The target is a DUF5678 domain-containing protein from Cyanophyceae.

Target sequence: MSMSEISVEELAGILEKDNQWLADHYDDLIQKYPGKTVAIENGEVVAVGNDYGDVYRPFLKEKRLVMPLVVEVPHPDDRHDGVLLSFR

Starting minibinder sequence: SPSAAELLAILIFVVRELAERPSKEIAEEAKRALEEFAKKVNSPRSRALVSQIQNLLKDLGIDVDPGDALDALRNFIDRIPAALRNQ

A model of the two together, with the target as the first chain:
Amino acid sequence: MSMSEISVEELAGILEKDNQWLADHYDDLIQKYPGKTVAIENGEVVAVGNDYGDVYRPFLKEKRLVMPLVVEVPHPDDRHDGVLLSFR
Amino acid sequence: SPSAAELLAILIFVVRELAERPSKEIAEEAKRALEEFAKKVNSPRSRALVSQIQNLLKDLGIDVDPGDALDALRNFIDRIPAALRNQ
Repeated sequence: MSMSEISVEELAGILEKDNQWLADHYDDLIQKYPGKTVAIENGEVVAVGNDYGDVYRPFLKEKRLVMPLVVEVPHPDDRHDGVLLSFR
Repeated sequence: SPSAAELLAILIFVVRELAERPSKEIAEEAKRALEEFAKKVNSPRSRALVSQIQNLLKDLGIDVDPGDALDALRNFIDRIPAALRNQ
């Protein structure tokens, strides 16, 4: 039986798929959902809202084994350097 | 050497364990995984993985923007030994 009903390897596969999906569809999300927050599961947008907390909170209450990917989508006017990651 | 996604999966498991049962040994494991993860997530192609750190922190009751997510998780992990000394 898998520990916690999902293995590290299974979870890593889901995370990699979500990462690749977002990298491939980020520009499409900006066109379709500018300025929104979206939840993504299995390559589908399963929730849309105006605020990260409002999108995330219902899934948090469900005690899911794997949370949907929740991402804040920039407005096209605000995307100049907003896609770069930095760590301090 | 593990991928960024593998390191993130490890972080999710060990940070959840730390939240329920604080442990110096598991905190050290989490810290090592976090520092290796941070080295691998340095481009826009990794933004989903960083967003998952933000999600994990939200699960712990910690609200931060994505740009602060790694520092906030580092802070959470670094405080575990101090919390154990106060028991």

All structures and binding outcomes here are computed predictions, not measurements.

## Variant 1: position 54

What does arginine in place of Gln54 do in the binder's third helix?

Result: The calculation favors it over the starting design. Glutamine rests against the target's Tyr52; arginine keeps that contact and adds a salt bridge to the target's Glu72. Its length and positive charge probably explain the gain. This variant becomes the running best.

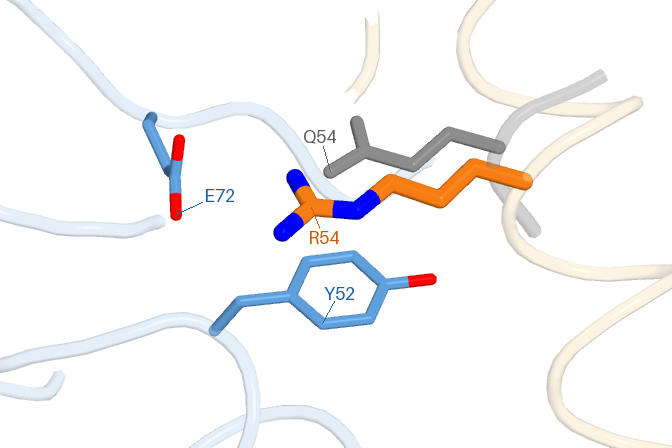
Arginine in place of binder Gln54, with target Tyr52 and Glu72; in the close-ups, old side chains are gray, new ones orange and target residues blue. Here and below, any dashes link polar atoms that lie close in one sampled model; a bond that most other predictions lack is treated as absent in the text.

## Variant 2: positions 42 and 47

How does the binder fare with isoleucine in place of loop residue Asn42 and aspartate in place of Arg47 in the third helix?

Result: The pair is strongly disfavored by the calculation and is dropped. Asn42 only grazes the target's Leu85, while Arg47 lies against the target's Leu22 and Tyr26. The variant cannot be reliably placed on the target. A short, charged aspartate may suit that nonpolar patch poorly, but either replacement could be responsible.

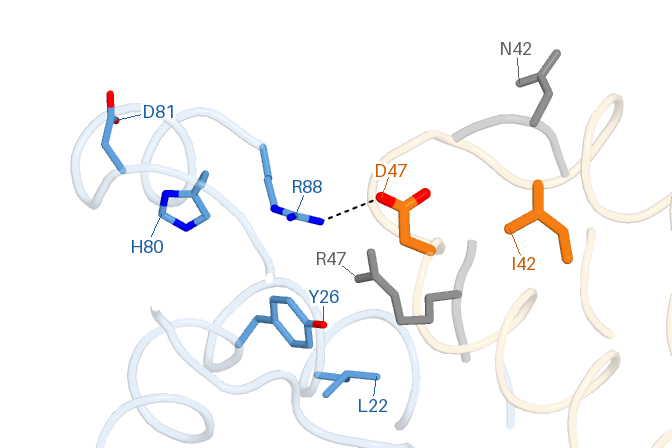
The replacements at binder positions 42 and 47, with target Leu22, Tyr26, His80, Asp81 and Arg88.

## Variant 3: positions 48 and 58

What happens with glycine in place of Ala48 and phenylalanine in place of Lys58, both in the binder's third helix?

Result: This pair is favored by the calculation and joins Arg54 in the running best. Glycine gives up alanine's packing against the target's Asn19, Leu22 and Leu69 but retains the backbone hydrogen bond to Asn19. Like lysine, phenylalanine meets the target's Tyr52 and Tyr56, though it trades Leu60 for Gly53. Elsewhere, binder Ala5 reaches target Ala12, and binder Leu34 and Ala38 reach target Phe87.

An aromatic ring plausibly suits the tyrosines, and glycine may allow a closer approach, but neither replacement can be credited alone.

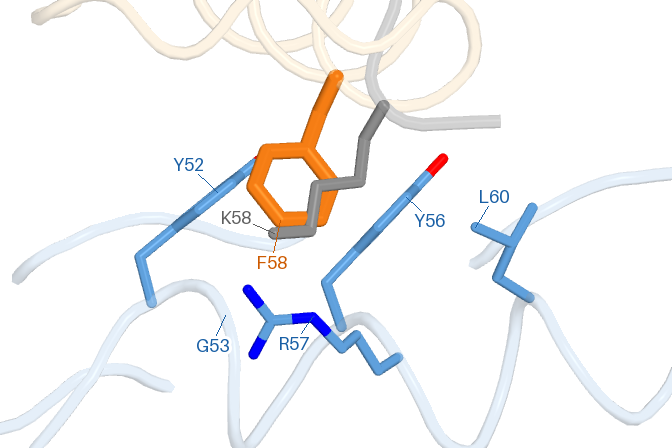
Phenylalanine in place of binder Lys58, with target Tyr52, Gly53, Tyr56, Arg57 and Leu60.

## Variant 4: positions 50 and 67

What comes of isoleucine in place of Val50 in the binder's third helix and glutamate in place of Gly67 in its fourth?

Result: The calculation has no real preference, so the running best stands. Valine touches the target's Leu85, whereas isoleucine finds no consistent partner. Glutamate preserves glycine's backbone pairing with the target's Ser86 and adds further hydrogen bonding there. Small gains and losses may cancel.

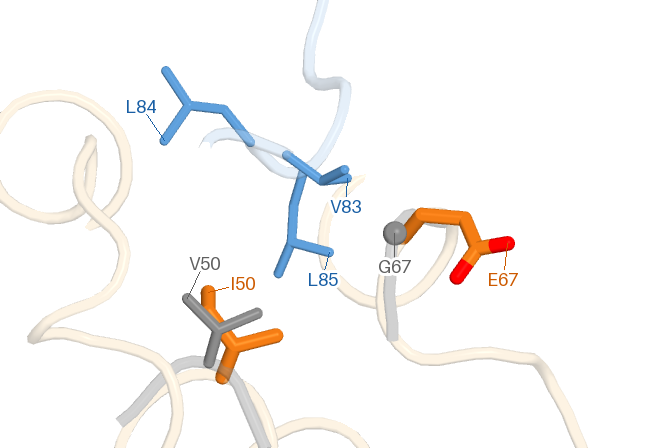
The replacements at binder positions 50 and 67, with target Val83, Leu84 and Leu85.

## Variant 5: positions 10 and 46

How does the binder respond to arginine in place of Ile10 in its first helix and aspartate in place of loop residue Ser46?

Result: The calculation strongly disfavors the pair, and neither is kept. Ile10 only brushes the target's Val8, and Ser46 its Asn19, yet the variant has no dependable modelled position on the target. Such light contacts do not explain the outcome. Either new charge might disturb the binder's fold or its approach.

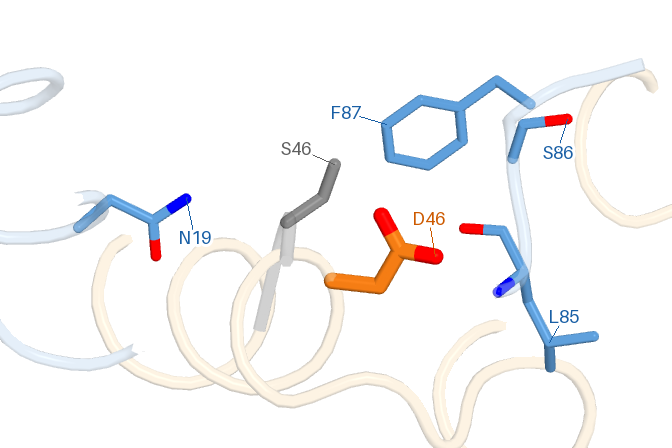
Aspartate in place of binder Ser46, with target Asn19, Leu85, Ser86 and Phe87.

## Variant 6: positions 47 and 51

What follows from threonine in place of Arg47 and tryptophan in place of Ser51 in the binder's third helix?

Result: The pair is neither favored nor disfavored, and is not carried forward. Threonine exchanges arginine's contacts with the target's Leu22, Tyr26 and Val83 for Leu84. Serine skims the target's strand from Leu69 to Val71, while the broad tryptophan ring lies against its Tyr52, Val71 and Glu72. Contacts with target Phe87 also rearrange, so the added surface may be offset by losses.

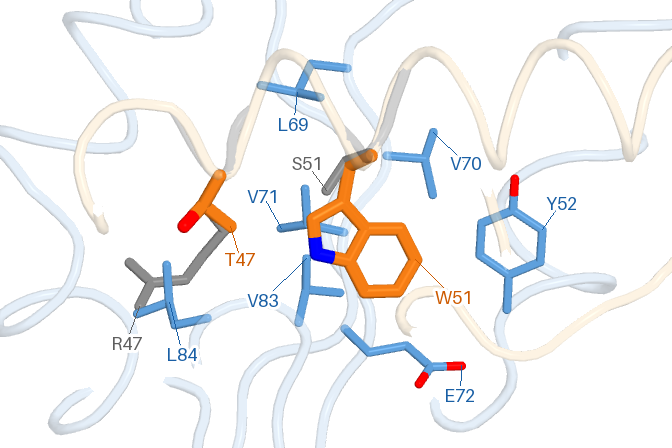
The replacements at binder positions 47 and 51, with target Tyr52, Leu69 through Glu72, Val83 and Leu84.

## Variant 7: position 6

Does aspartate in place of Glu6 matter in the binder's first helix?

Result: The calculation rates it about level with the running best, which stays. Glutamate leans on the target's Ala12; the shorter aspartate, with the same charge, only grazes its Val8 and Ala12. Close packing here appears dispensable.

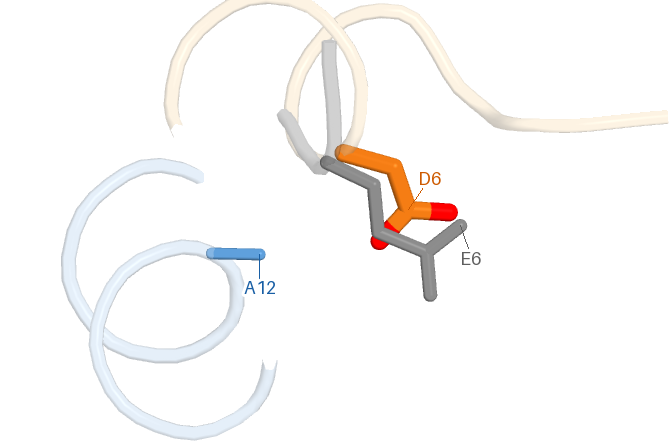
Aspartate in place of binder Glu6, with target Ala12.

## Variant 8: positions 41 and 49

What is the effect of isoleucine in place of loop residue Val41 and phenylalanine in place of Leu49 in the binder's third helix?

Result: Neither design is favored over the other, and the running best is retained. Position 41 stays at the fringe of the target's Leu85. Phenylalanine keeps leucine's packing against the target's Leu15 and Asn19, along with the backbone hydrogen bond to Asn19, and also reaches Glu16. Either large hydrophobic side chain seems to fit.

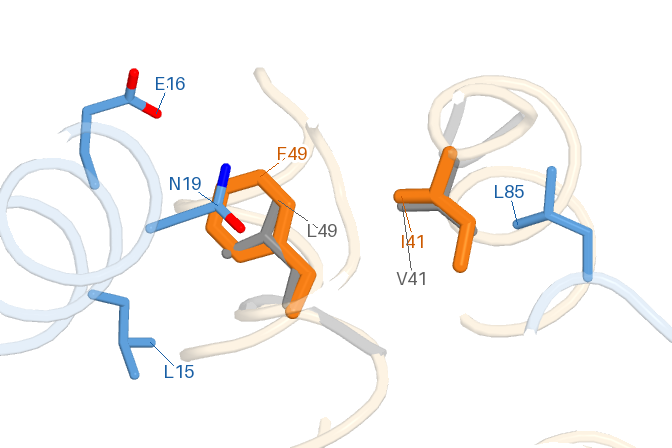
The replacements at binder positions 41 and 49, with target Leu15, Glu16, Asn19 and Leu85.

## Variant 9: position 46

What about glycine in place of the binder's loop residue Ser46?

Result: The calculation is indifferent, and serine stays. Both residues make only glancing contact with the target's Asn19, suggesting that serine's hydroxyl contributes little.

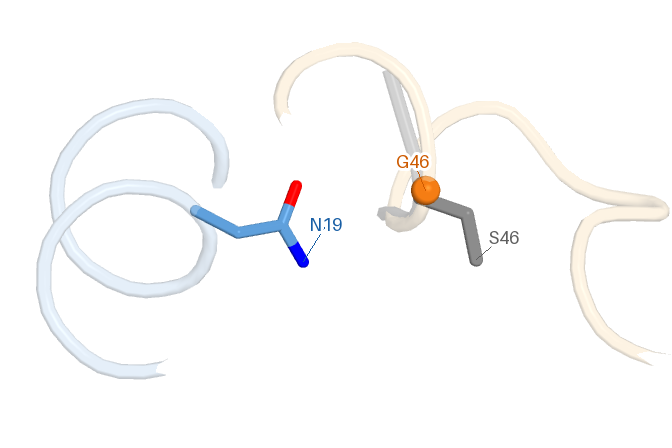
Glycine in place of binder Ser46, with target Asn19.

## Variant 10: position 67

How does glutamate in place of the binder's Gly67 fare on its own?

Result: It is neither favored nor disfavored by the calculation, so glycine remains. This time the backbone pairing with the target's Ser86 is lost, and glutamate just brushes its Leu84 and Ser86. Binder Asp59 also lets go of target Tyr56. With variant 4, this suggests that the Ser86 pairing makes little difference.

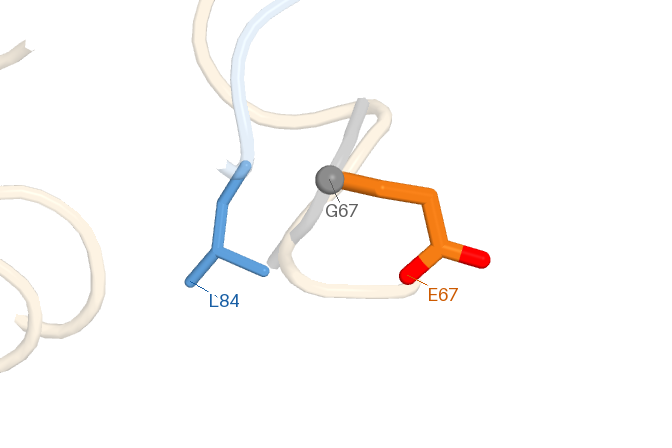
Glutamate in place of binder Gly67, with target Leu84.

## Variant 11: position 68

What does serine in place of Asp68 do in the binder's fourth helix?

Result: The prediction is essentially unchanged, as is the running best. Aspartate has no regular partner on the target, and serine only skims its Leu85. The position seems too peripheral for the lost charge to matter.

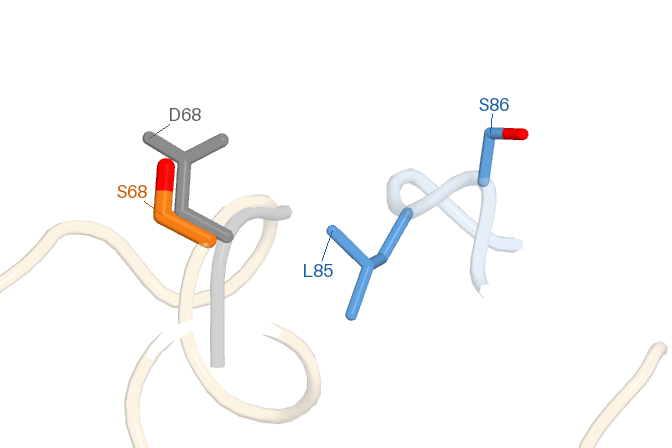
Serine in place of binder Asp68, with target Leu85 and Ser86.

## Variant 12: position 34

What happens with valine in place of Leu34 in the binder's second helix?

Result: The calculation favors neither, and leucine is kept. Leucine reaches the target's Phe87, but the shorter valine makes no lasting contact. Binder Ala38, Leu70 and Arg74 lose Phe87 too, which suggests that this whole cluster adds little to predicted binding.

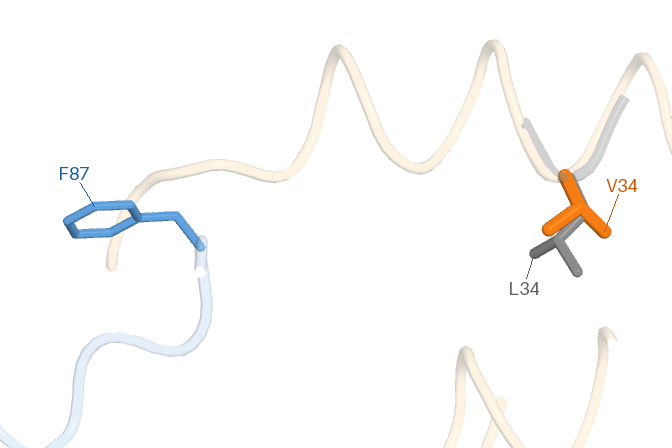
Valine in place of binder Leu34, with target Phe87.

## Variant 13: position 48

How does histidine in place of Gly48 fare in the binder's third helix?

Result: It is strongly disfavored by the calculation, and glycine stays. Histidine presses against the target's Leu22, Ala23 and Tyr26, but the backbone hydrogen bond to its Asn19 disappears. Binder Arg45 also loses target Ala23. Both alanine and glycine allow the Asn19 bond, so the bulky ring probably pushes the backbone out of position.

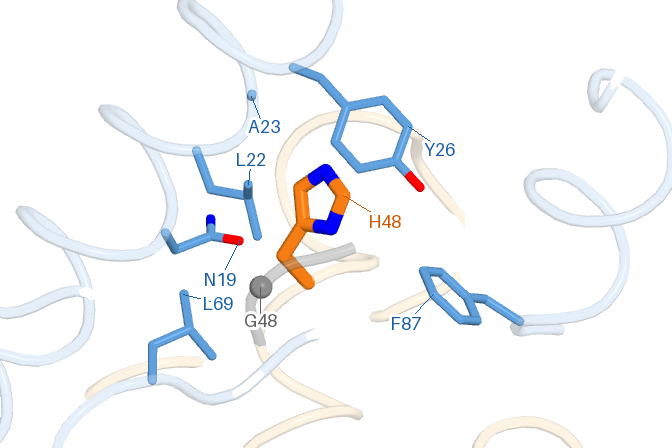
Histidine in place of binder Gly48, with target Asn19, Leu22, Ala23, Tyr26, Leu69 and Phe87.

## Variant 14: position 5

What comes of leucine in place of Ala5 in the binder's first helix?

Result: The calculation disfavors it by a wide margin, so it is dropped. Alanine sits against the target's Ala12 and Glu16, whereas leucine meets its Leu15 and Glu16. Binder Glu6 loses target Ala12, and binder Arg45 loses both its backbone hydrogen bond to target Asn19 and its contact with Ala23. The larger side chain may shift the binder along the target's helix.

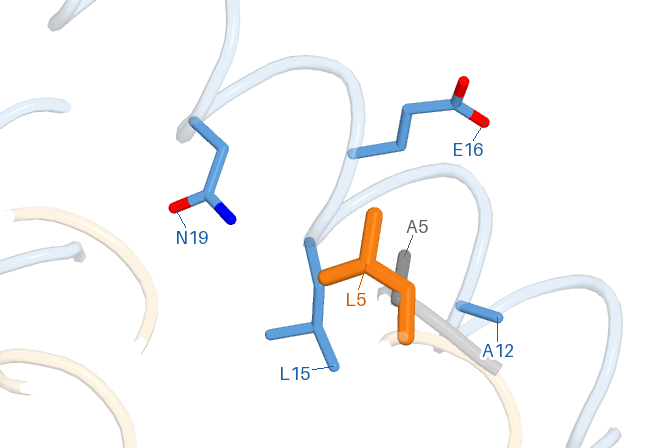
Leucine in place of binder Ala5, with target Ala12, Leu15, Glu16 and Asn19.

## Variant 15: position 52

What is the effect of alanine in place of Gln52 in the binder's third helix?

Result: The two come out about even, and the running best holds. Glutamine nestles against the target's Leu15 and Leu69, which alanine hardly reaches. Binder Asn55 gains a hydrogen bond to the backbone of target Pro68, perhaps making up for the lost packing.

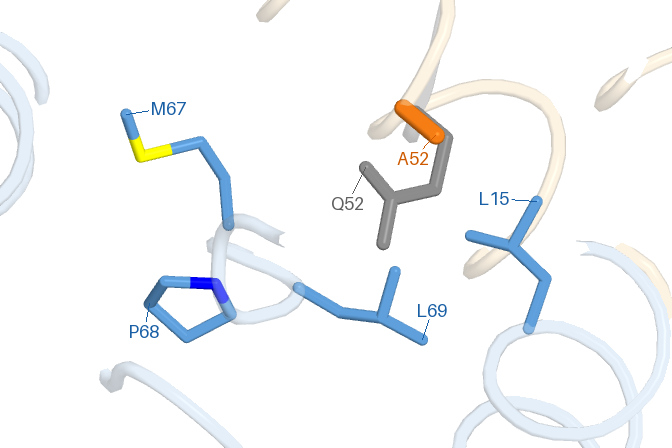
Alanine in place of binder Gln52, with target Leu15, Met67, Pro68 and Leu69.

## Variant 16: position 49

How does the binder respond to asparagine in place of Leu49 in its third helix?

Result: This replacement is disfavored by the calculation and is not kept. Leucine's packing against the target's Leu15 and Asn19, and its backbone hydrogen bond to Asn19, dwindle to a faint touch on Asn19. Binder Arg45 also loses target Asn19, Ala23 and a salt bridge to Asp24. Since phenylalanine is tolerated in variant 8, the position likely needs hydrophobic bulk that the small, polar asparagine lacks.

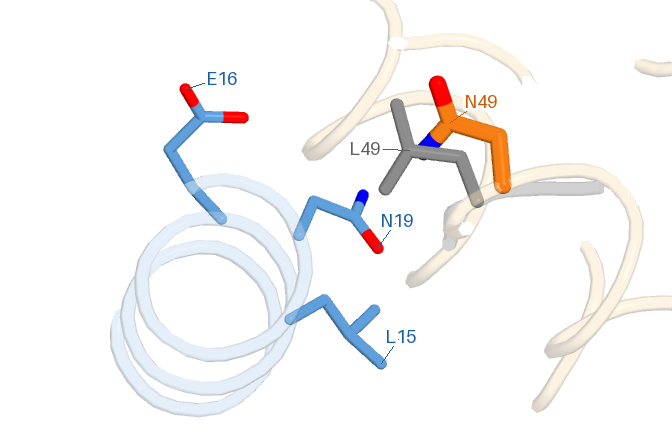
Asparagine in place of binder Leu49, with target Leu15, Glu16 and Asn19.

## Variant 17: position 47

Does methionine in place of Arg47 matter in the binder's third helix?

Result: The calculation leans neither way, so arginine remains. Methionine keeps the contacts with the target's Leu22 and Tyr26 and loses its Val83. A long, uncharged side chain serves about as well, implying that arginine's charge is not needed.

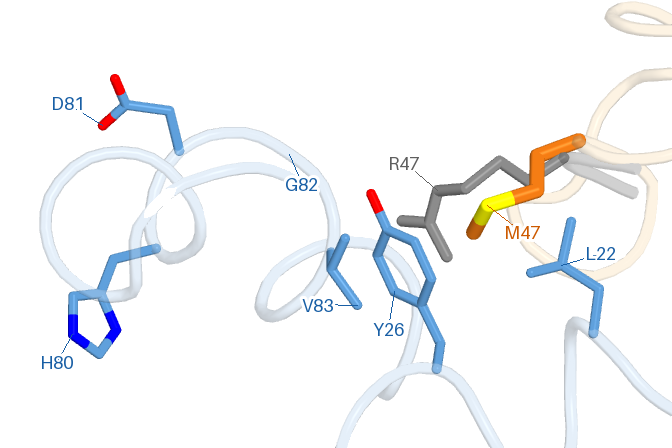
Methionine in place of binder Arg47, with target Leu22, Tyr26 and His80 through Val83.

## Variant 18: positions 8 and 47

What happens with phenylalanine in place of Leu8 in the binder's first helix, together with methionine in place of Arg47?

Result: The pair is neither favored nor disfavored, and is not adopted. Phenylalanine covers the target's Leu15 as leucine does, and methionine again meets its Leu22 and Tyr26. Since methionine alone is neutral, the ring at position 8 appears tolerated without adding anything.

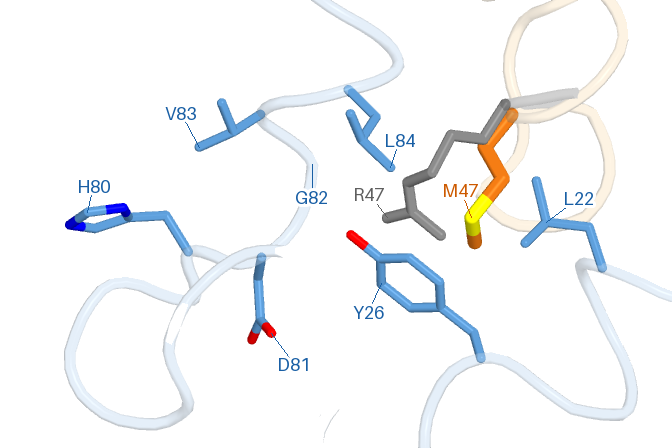
Methionine in place of binder Arg47, with target Leu22, Tyr26 and His80 through Leu84.

## What the predictions favor

The overall best is variant 3, carrying Gly48, Arg54 and Phe58. The calculation strongly favors it over the starting design, and its interface is predicted with confidence.

Final sequence: SPSAAELLAILIFVVRELAERPSKEIAEEAKRALEEFAKKVNSPRSRGLVSQIRNLLFDLGIDVDPGDALDALRNFIDRIPAALRNQ

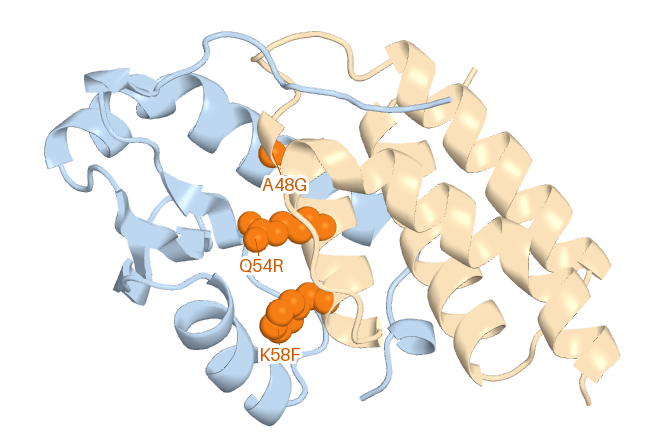
The final complex, with the target pale blue, the binder pale orange and side chains that differ from the start as orange spheres.

The binder's first and third helices carry much of the modelled interface. In the first, Leu8, Ala9, Ile12 and Phe13 cover a hydrophobic face that includes the target's Val8, Leu11 and Leu15, although Ala9, Ile12 and Phe13 are never varied. Beside them, the predictions favor a small residue at binder position 5.

Around the target's Asn19, they favor a small residue at binder position 48 and a large hydrophobic one at 49, preserving the backbone hydrogen bonds from positions 45, 48 and 49. Farther along, they favor arginine at binder position 54, within reach of target Glu72. Phenylalanine at 58 suits the target's Tyr52 and Tyr56, though its benefit is seen only together with Gly48.

Binder position 47 accepts arginine or methionine against target Leu22 and Tyr26. Positions 6, 52, 67 and 68 tolerate the replacements tried, and contacts with target Phe87 appear optional.

The predictions argue against bulk at binder positions 5 and 48 and a small polar residue at 49; each of these also pulls binder Arg45 off target Ala23. They also argue against combining Ile42 with Asp47, or Arg10 with Asp46, without showing which member of either pair is responsible.